# Reading a minibinder interface, side chain by side chain

The starting design is a 66-residue minibinder that lays an N-terminal loop and two helices against a probable sensory transduction system regulatory protein from Rhodopirellula. All structures and binding effects described here are computed, and none has been measured.

Target sequence: MRTMKVLVIEDDPEFCEILVRSLSTWGHFPTAAFNWFSVMRVLASDRFDLIVTDIETPTGNALNAFDFLNNDDRIRAIPKIVISGQSGQDVERACLVIGAKYIRKSPTCVADLKLEIEAMNLVT

Starting binder: MNEIKFPPIVMVQMLKYFLSILKSVKGDPKYFSDFKKELRELIEFYKEQGLSEKDYQEAKKELESI

The two are predicted to dock like this:
Amino acid sequence: MRTMKVLVIEDDPEFCEILVRSLSTWGHFPTAAFNWFSVMRVLASDRFDLIVTDIETPTGNALNAFDFLNNDDRIRAIPKIVISGQSGQDVERACLVIGAKYIRKSPTCVADLKLEIEAMNLVT
Amino acid sequence: MNEIKFPPIVMVQMLKYFLSILKSVKGDPKYFSDFKKELRELIEFYKEQGLSEKDYQEAKKELESI
Repeated sequence: MRTMKVLVIEDDPEFCEILVRSLSTWGHFPTAAFNWFSVMRVLASDRFDLIVTDIETPTGNALNAFDFLNNDDRIRAIPKIVISGQSGQDVERACLVIGAKYIRKSPTCVADLKLEIEAMNLVT
Repeated sequence: MNEIKFPPIVMVQMLKYFLSILKSVKGDPKYFSDFKKELRELIEFYKEQGLSEKDYQEAKKELESI
């Protein structure tokens, strides 16, 4: 299993802590960003192997932000996973446009995240 | 190690995006004030990252006009 540096974009402190603890337990190195200003600074100072993000925060929307950020080849190349309470074909289609896998927030979403990460390591 | 710079087009696009959000939240004075302060700091950071003087001055002018 490959160790990854993971950027976690989540403004809800409780869910962010769950994601960070889970990723750490699985042997990865998570970095949390609670707002899009922090995201912009962190992406300018560090490299990441995976981005895990919610869609909406008070400071921005990942679907809009990554539409712009993906004009940077370095950012476009980073695998992205969206975990969101929003659902539907429009949301899933928008995730595909930015190159992201979609996971619905649910009681199993952390287990779903683990499986998705494991699938990435098997293919790569 | 860390030669990470956003392409100028990405910096400009992200600044325009944040400016549009700032305009839309004028009805919430505390949030507006905090957002404007953070965006001002980001503009200065982008200048350090190589944002052109023209784009820097245009972003500053737009920010302070809001």

In the binder's loop, I4 lies against target A44, D46, R47 and R74, while F6 sits in a neighboring hydrophobic patch. Helix 1 runs V10, Q13, M14 and Y17 along the surface around target F68 and L69, and sets F18 beside target W36 and F37. Helix 2 gathers F35, E38, L39 and L42 around that same F37.

Each mutant is made from the best design so far, called the parent, and compared with it.

## The loop and helix 1

Binder N2 rests on target S45, and F6 on target M40, L43, A44, L69 and I75. What happens with N2M and F6V together?

Prediction: The pair is strongly disfavored by the calculation. M2 has no lasting contact. V6 keeps target L43 and A44, making a backbone hydrogen bond with L43, but loses the rest of the patch. Poorer filling may contribute, although the two changes cannot be separated here.

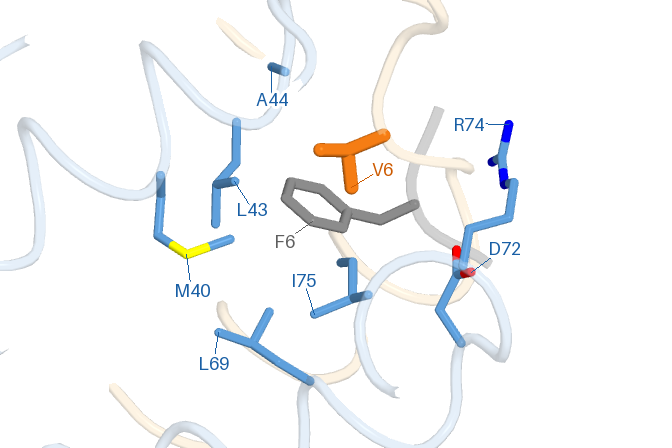
F6V near target M40, L43, L69 and I75, with the old side chain gray, the new one orange and target residues blue. The close-ups each come from a single predicted structure, whose polar contacts are dashed; some don't hold up in repeat predictions, and the text doesn't count them.

Binder Y17 lies against target G60, N64 and F68 and hydrogen-bonds to the backbone of N61. What does Y17T do?

Prediction: Predicted binding is greatly reduced, and the binder cannot be placed with confidence. Threonine still has a hydroxyl, but its short, branched side chain probably cannot reach the surface that tyrosine covers.

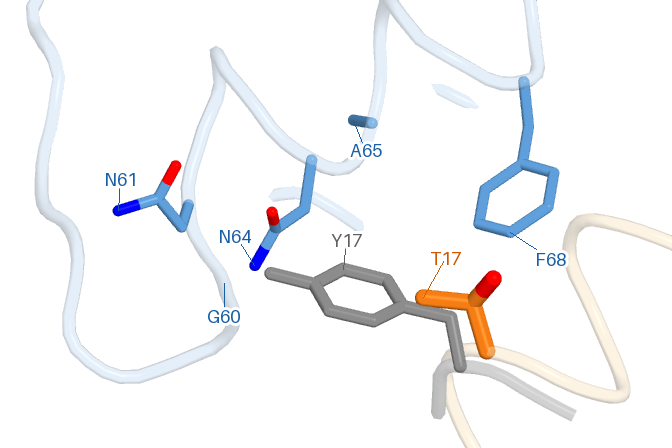
Y17T beside target G60, N61, N64 and F68.

## Across both helices

Binder V10 sits among target L69, N71 and D72, while Y46 grazes target M40. How does V10L with Y46W fare?

Prediction: This mutant is far inferior by the score. L10 touches target F68 and L69, and W46 rests on M40, but binder P7 leaves target D72 and Q13 loses its hydrogen bond to target N71. Added bulk at either position may displace these contacts.

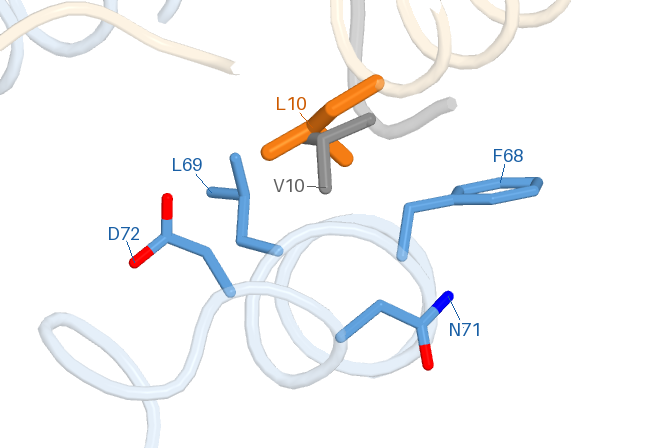
V10L among target F68, L69, N71 and D72.

Binder F18 meets target W36, F37 and M40, and binder E38 also touches F37. What follows from F18Y and E38P?

Prediction: Together they are predicted to impair binding severely, leaving no reliable arrangement of the complex. Tyrosine brings a hydroxyl to a nonpolar patch, and proline tends to break helices, so either could be responsible.

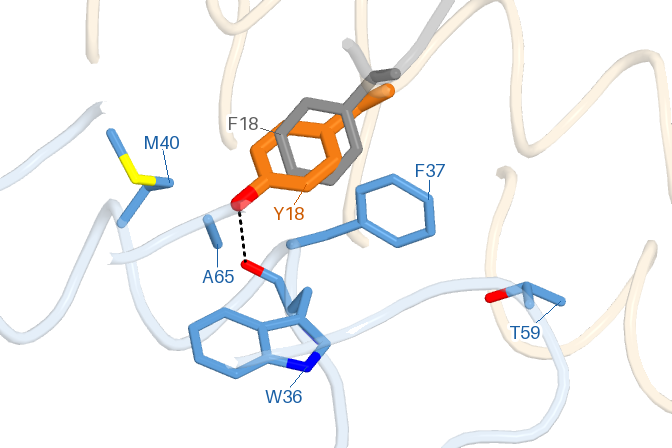
F18Y beside target W36, F37 and M40.

Return to binder Y17, with its ring on target F68 and its hydrogen bond to N61. What should we expect of Y17M?

Prediction: Predicted binding is essentially unchanged, and the parent stays. M17 touches target A65 and F68 without the hydrogen bond. Set beside threonine, methionine suggests that hydrophobic reach matters more here than a hydroxyl.

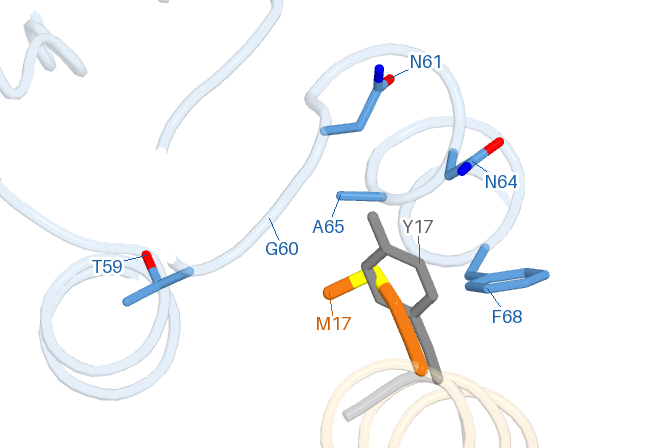
Y17M near target N61, A65 and F68.

## From the loop to the helical faces

Binder F6 spans the patch from target M40 to I75, and Y17 covers target F68. What if F6Q and Y17V come together?

Prediction: The calculation heavily disfavors them and finds no dependable placement. Glutamine puts a polar amide among oily side chains, and valine is short like threonine. Both are plausible costs, of unknown share.

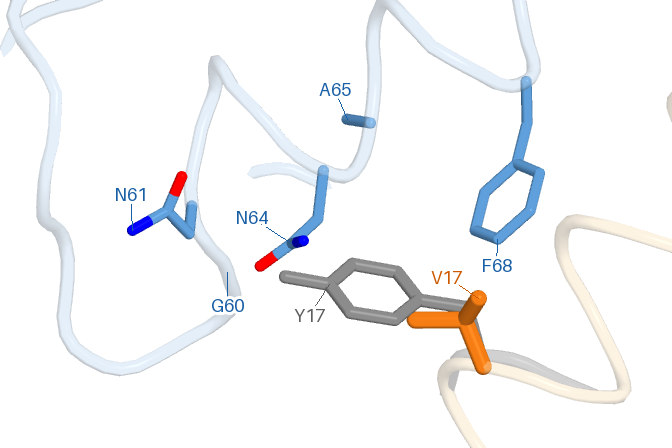
Y17V, laid onto the parent's pose, near target N61, N64 and F68.

Binder I4 touches target A44, D46, R47 and R74, while M14 nestles among target M40, A65, F68 and L69. Where do I4Y and M14F take the design?

Prediction: It falls far below the parent by the score. Y4 hydrogen-bonds to target D72 and, through its backbone, to A44, while F14 keeps methionine's partners. However, binder F6 loses target I75 and V10 loses target D72. One of the new rings may be shifting its neighbors.

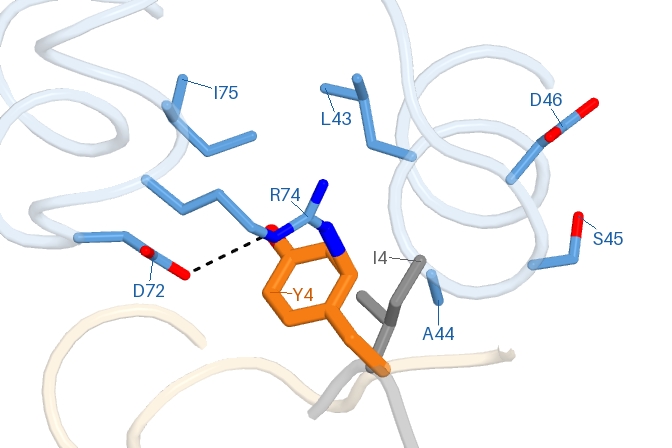
I4Y near target A44, D46, D72 and R74.

Binder Y46 only brushes target M40. How does the design respond to Y46N?

Prediction: The score makes little distinction, so the parent is retained. N46 has no stable partner, binder L42 gains target M40, and Y31 loses its hydrogen bond to target P58. The tyrosine at 46 apparently contributes little.

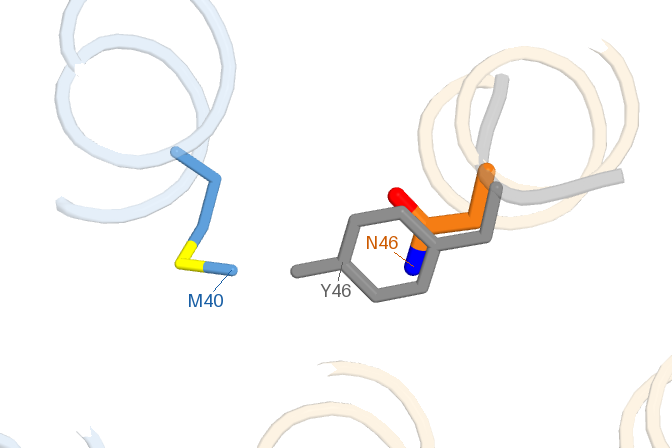
Y46N beside target M40.

Consider binder F18 again, against target W36, F37 and M40. What does F18K do on its own?

Prediction: Predicted binding drops sharply, and the binder's position becomes uncertain. Burying a charge among these hydrophobic residues is likely to be costly, as is giving up the ring.

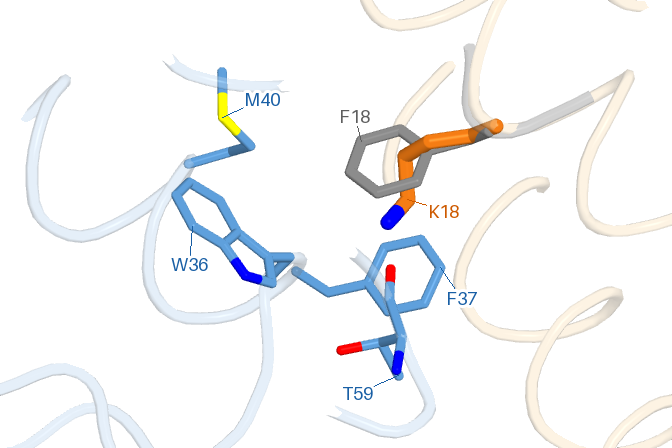
F18K, laid onto the parent's pose, beside target W36, F37 and M40.

Binder I4 lies between target R74 and the stretch from A44 to R47. What comes of I4F?

Prediction: The change is favored by the calculation, and this mutant becomes the parent. F4 keeps all of isoleucine's partners, adds target S45 and forms a backbone hydrogen bond with A44. A flat ring probably covers this surface more fully, since even arginines offer nonpolar stems to rest on.

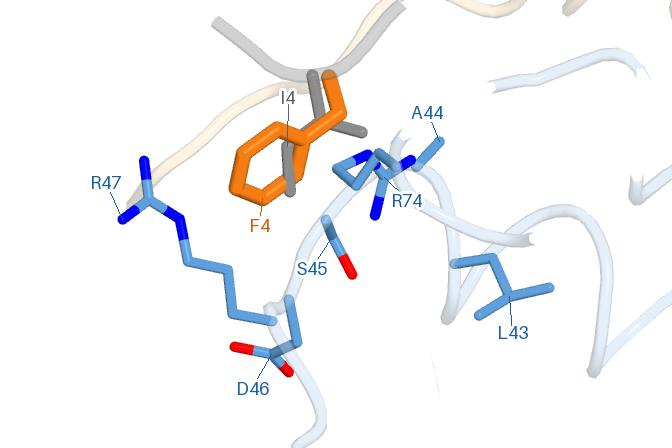
I4F among target A44, S45, D46, R47 and R74.

## Along helix 1

With F4 in place, binder F18 still faces target W36, F37 and M40. What about F18V?

Prediction: Valine is far inferior by the score, and no trustworthy pose emerges. Being hydrophobic seems insufficient here, as the site probably needs phenylalanine's size or aromatic face too.

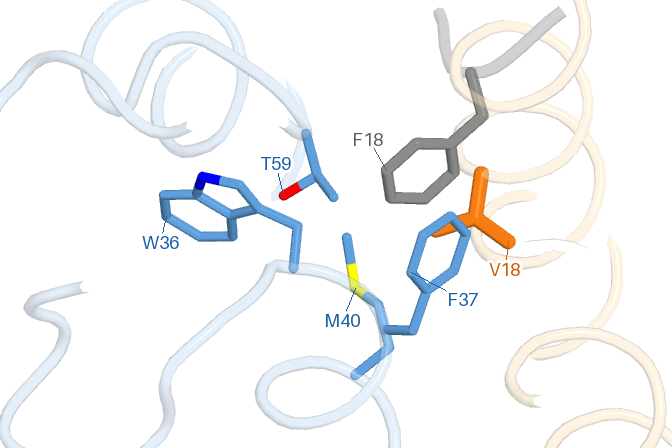
F18V beside target W36, F37 and M40.

Binder V10 contacts target L69, N71 and D72. How does V10L behave without a second change?

Prediction: It is predicted to impair binding greatly. L10 keeps target L69 and D72, but binder F4 loses A44, including the hydrogen bond, and D46. The longer side chain may lever the loop out of position, which would fit the loss of the P7 contact in the earlier leucine mutant.

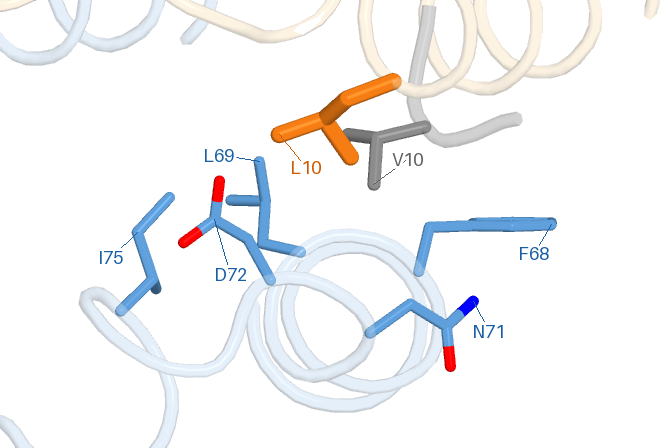
V10L near target L69, N71, D72 and I75.

## The edges and helix 2

Binder F4 covers target A44 through R47 and R74, while Y31 touches target P58 and hydrogen-bonds to its backbone. What do F4Y and Y31R bring?

Prediction: Predicted binding stays about level, and neither change is kept. Y4 holds target A44 and R74, while R31 scarcely reaches P58. Tyrosine looks tolerable at position 4, which casts suspicion on M14F in the earlier pairing without proving the case.

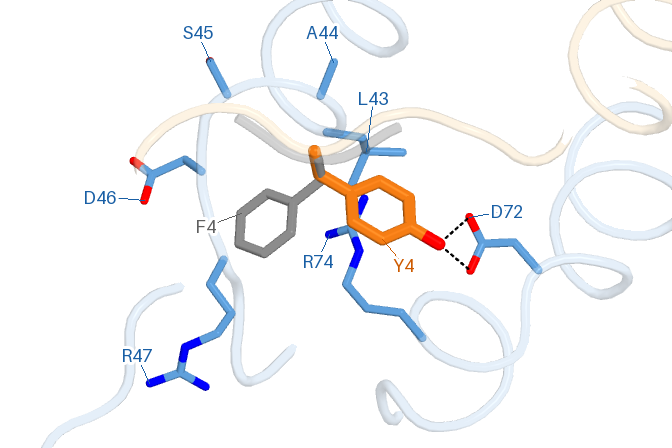
F4Y near target A44, D46, R47 and R74.

Binder L39 leans on target F37. What is the effect of L39F?

Prediction: The mutant is disfavored by the calculation. F39 still touches target F37, but binder Y31 loses its hydrogen bond to P58. That bond also disappears at no evident cost with Y46N, so crowding around F37 may be the better explanation.

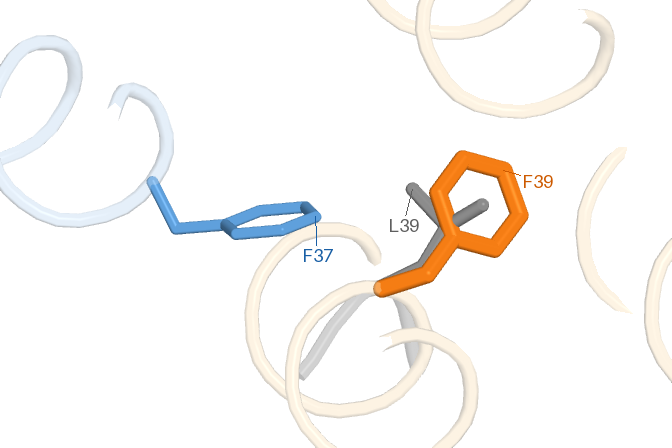
L39F against target F37.

Binder M1 has no persistent contact with the target. What do you expect from M1N?

Prediction: Predicted binding is improved, and N1 joins F4 in the parent. N1 has no steady partner either, while F4 trades its backbone hydrogen bond with target A44 for one to R74. The contacts do not clearly explain the gain.

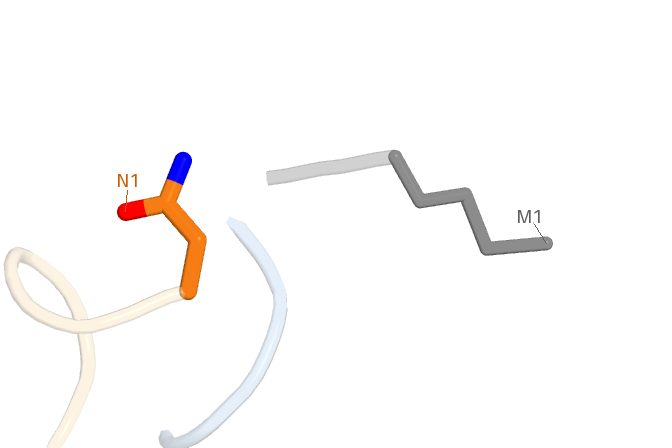
M1N, with the old binder laid onto the new pose and no target residue close enough to draw.

Binder K5 skims target D72, and Y46 skims target M40. How do K5A and Y46F turn out?

Prediction: The pair is superior by the score, and both changes pass into the parent. A5 remains at the fringe of target D72, while F46 and binder L42 now settle on M40. Removing the hydroxyl may allow closer hydrophobic packing, though neither change can be credited alone.

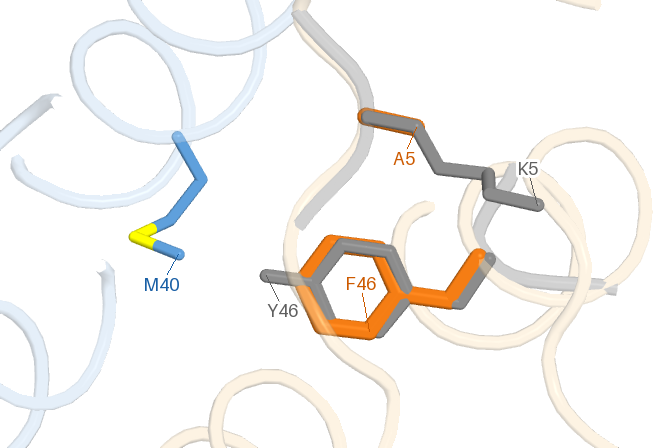
K5A and Y46F, shown with target M40.

## The surface around target F68 and L69

Binder Q13 rests on target F68 and hydrogen-bonds to N71. What does Q13I do?

Prediction: The calculation has no clear preference, and Q13 stays. I13 keeps target F68 but cannot form the side-chain hydrogen bond, and binder Y17 loses target G60. The bond may be worth little, or nonpolar contact may compensate.

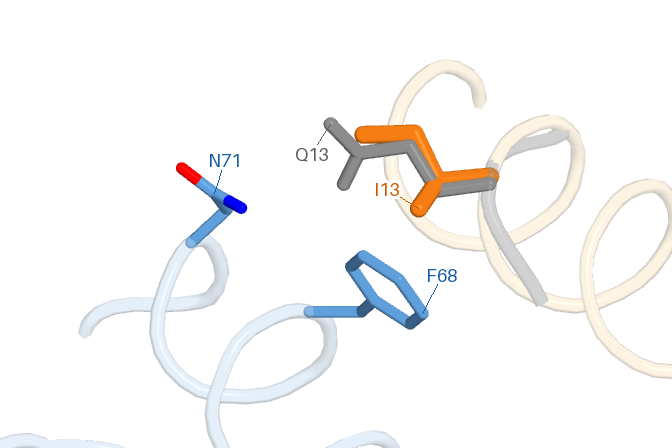
Q13I beside target F68 and N71.

Binder F6 still touches target M40, L43, A44, L69 and I75. How does F6I compare?

Prediction: Predicted binding is about the same, and the parent stands. I6 keeps only target L43 and A44, so the contacts do not explain this tolerance. The result also cautions against blaming valine alone in the N2M and F6V pair, although that parent was different.

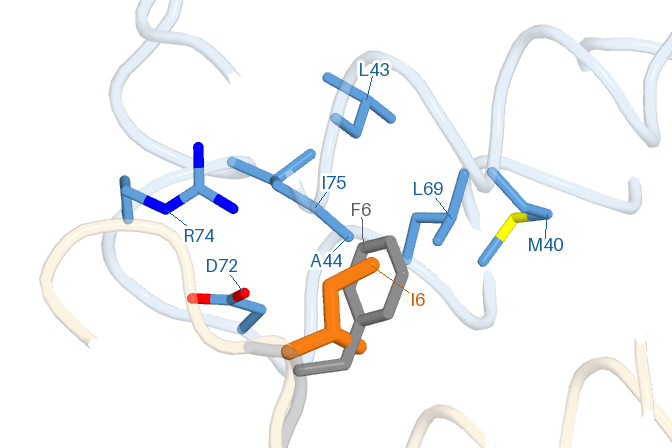
F6I among target M40, L43, A44, L69 and I75.

And what if binder F6, in that same hydrophobic patch, takes the change F6Y?

Prediction: The two designs are comparable by the score, so F6 remains. Y6 preserves phenylalanine's contacts and hydrogen-bonds to the backbone of target M40. The new bond may merely repay the cost of taking a hydroxyl out of water.

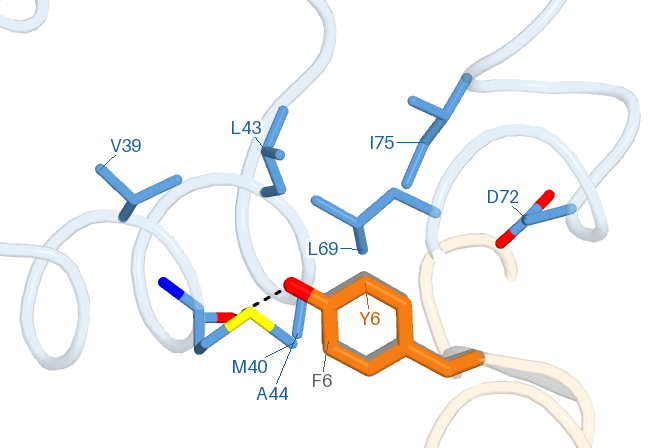
F6Y among target M40, L43, A44, L69 and I75.

## What this target wants from a binder

The best design overall carries M1N, I4F, K5A and Y46F. Its predicted binding is greatly improved over the start, and its interface is modelled with confidence.

Final binder: NNEFAFPPIVMVQMLKYFLSILKSVKGDPKYFSDFKKELRELIEFFKEQGLSEKDYQEAKKELESI

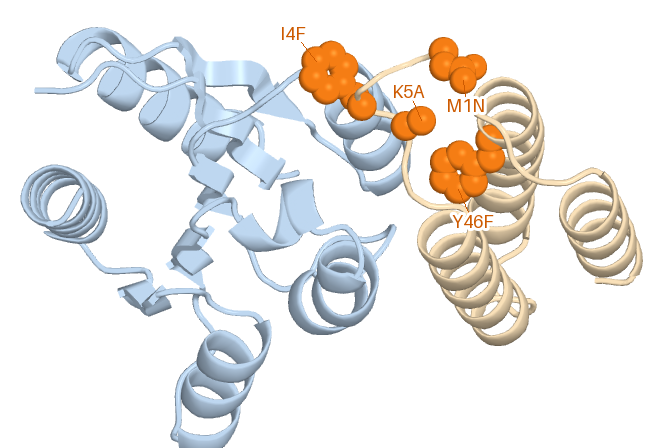
The final complex, with the target pale blue, the binder pale orange and side chains that differ from the start as orange spheres.

The predictions favor a closely fitted, mostly hydrophobic interface, with the clearest demands on binder helix 1. They favor phenylalanine at 18 against target W36, F37 and M40, compact valine at 10 beside target L69, and a long side chain at 17, tyrosine or methionine, reaching target F68. Methionine is the safer choice at 14, though it is never changed alone.

In the loop, they favor an aromatic ring at 4 between target A44 and R74, and accept phenylalanine, tyrosine or isoleucine at 6. Asparagine is preferred to methionine at 1 for unclear reasons. On helix 2, leucine at 39 suits target F37, and phenylalanine at 46 against target M40 is favored in company with alanine at 5.

The calculations argue against a small or charged residue at 18, a short one at 17, and extra bulk at 10 or 39. Proline within helix 2 is suspect, though tested only in a pair. Side-chain hydrogen bonds at 6, 13 and 17 come and go with little predicted effect, so fit appears to deserve attention first.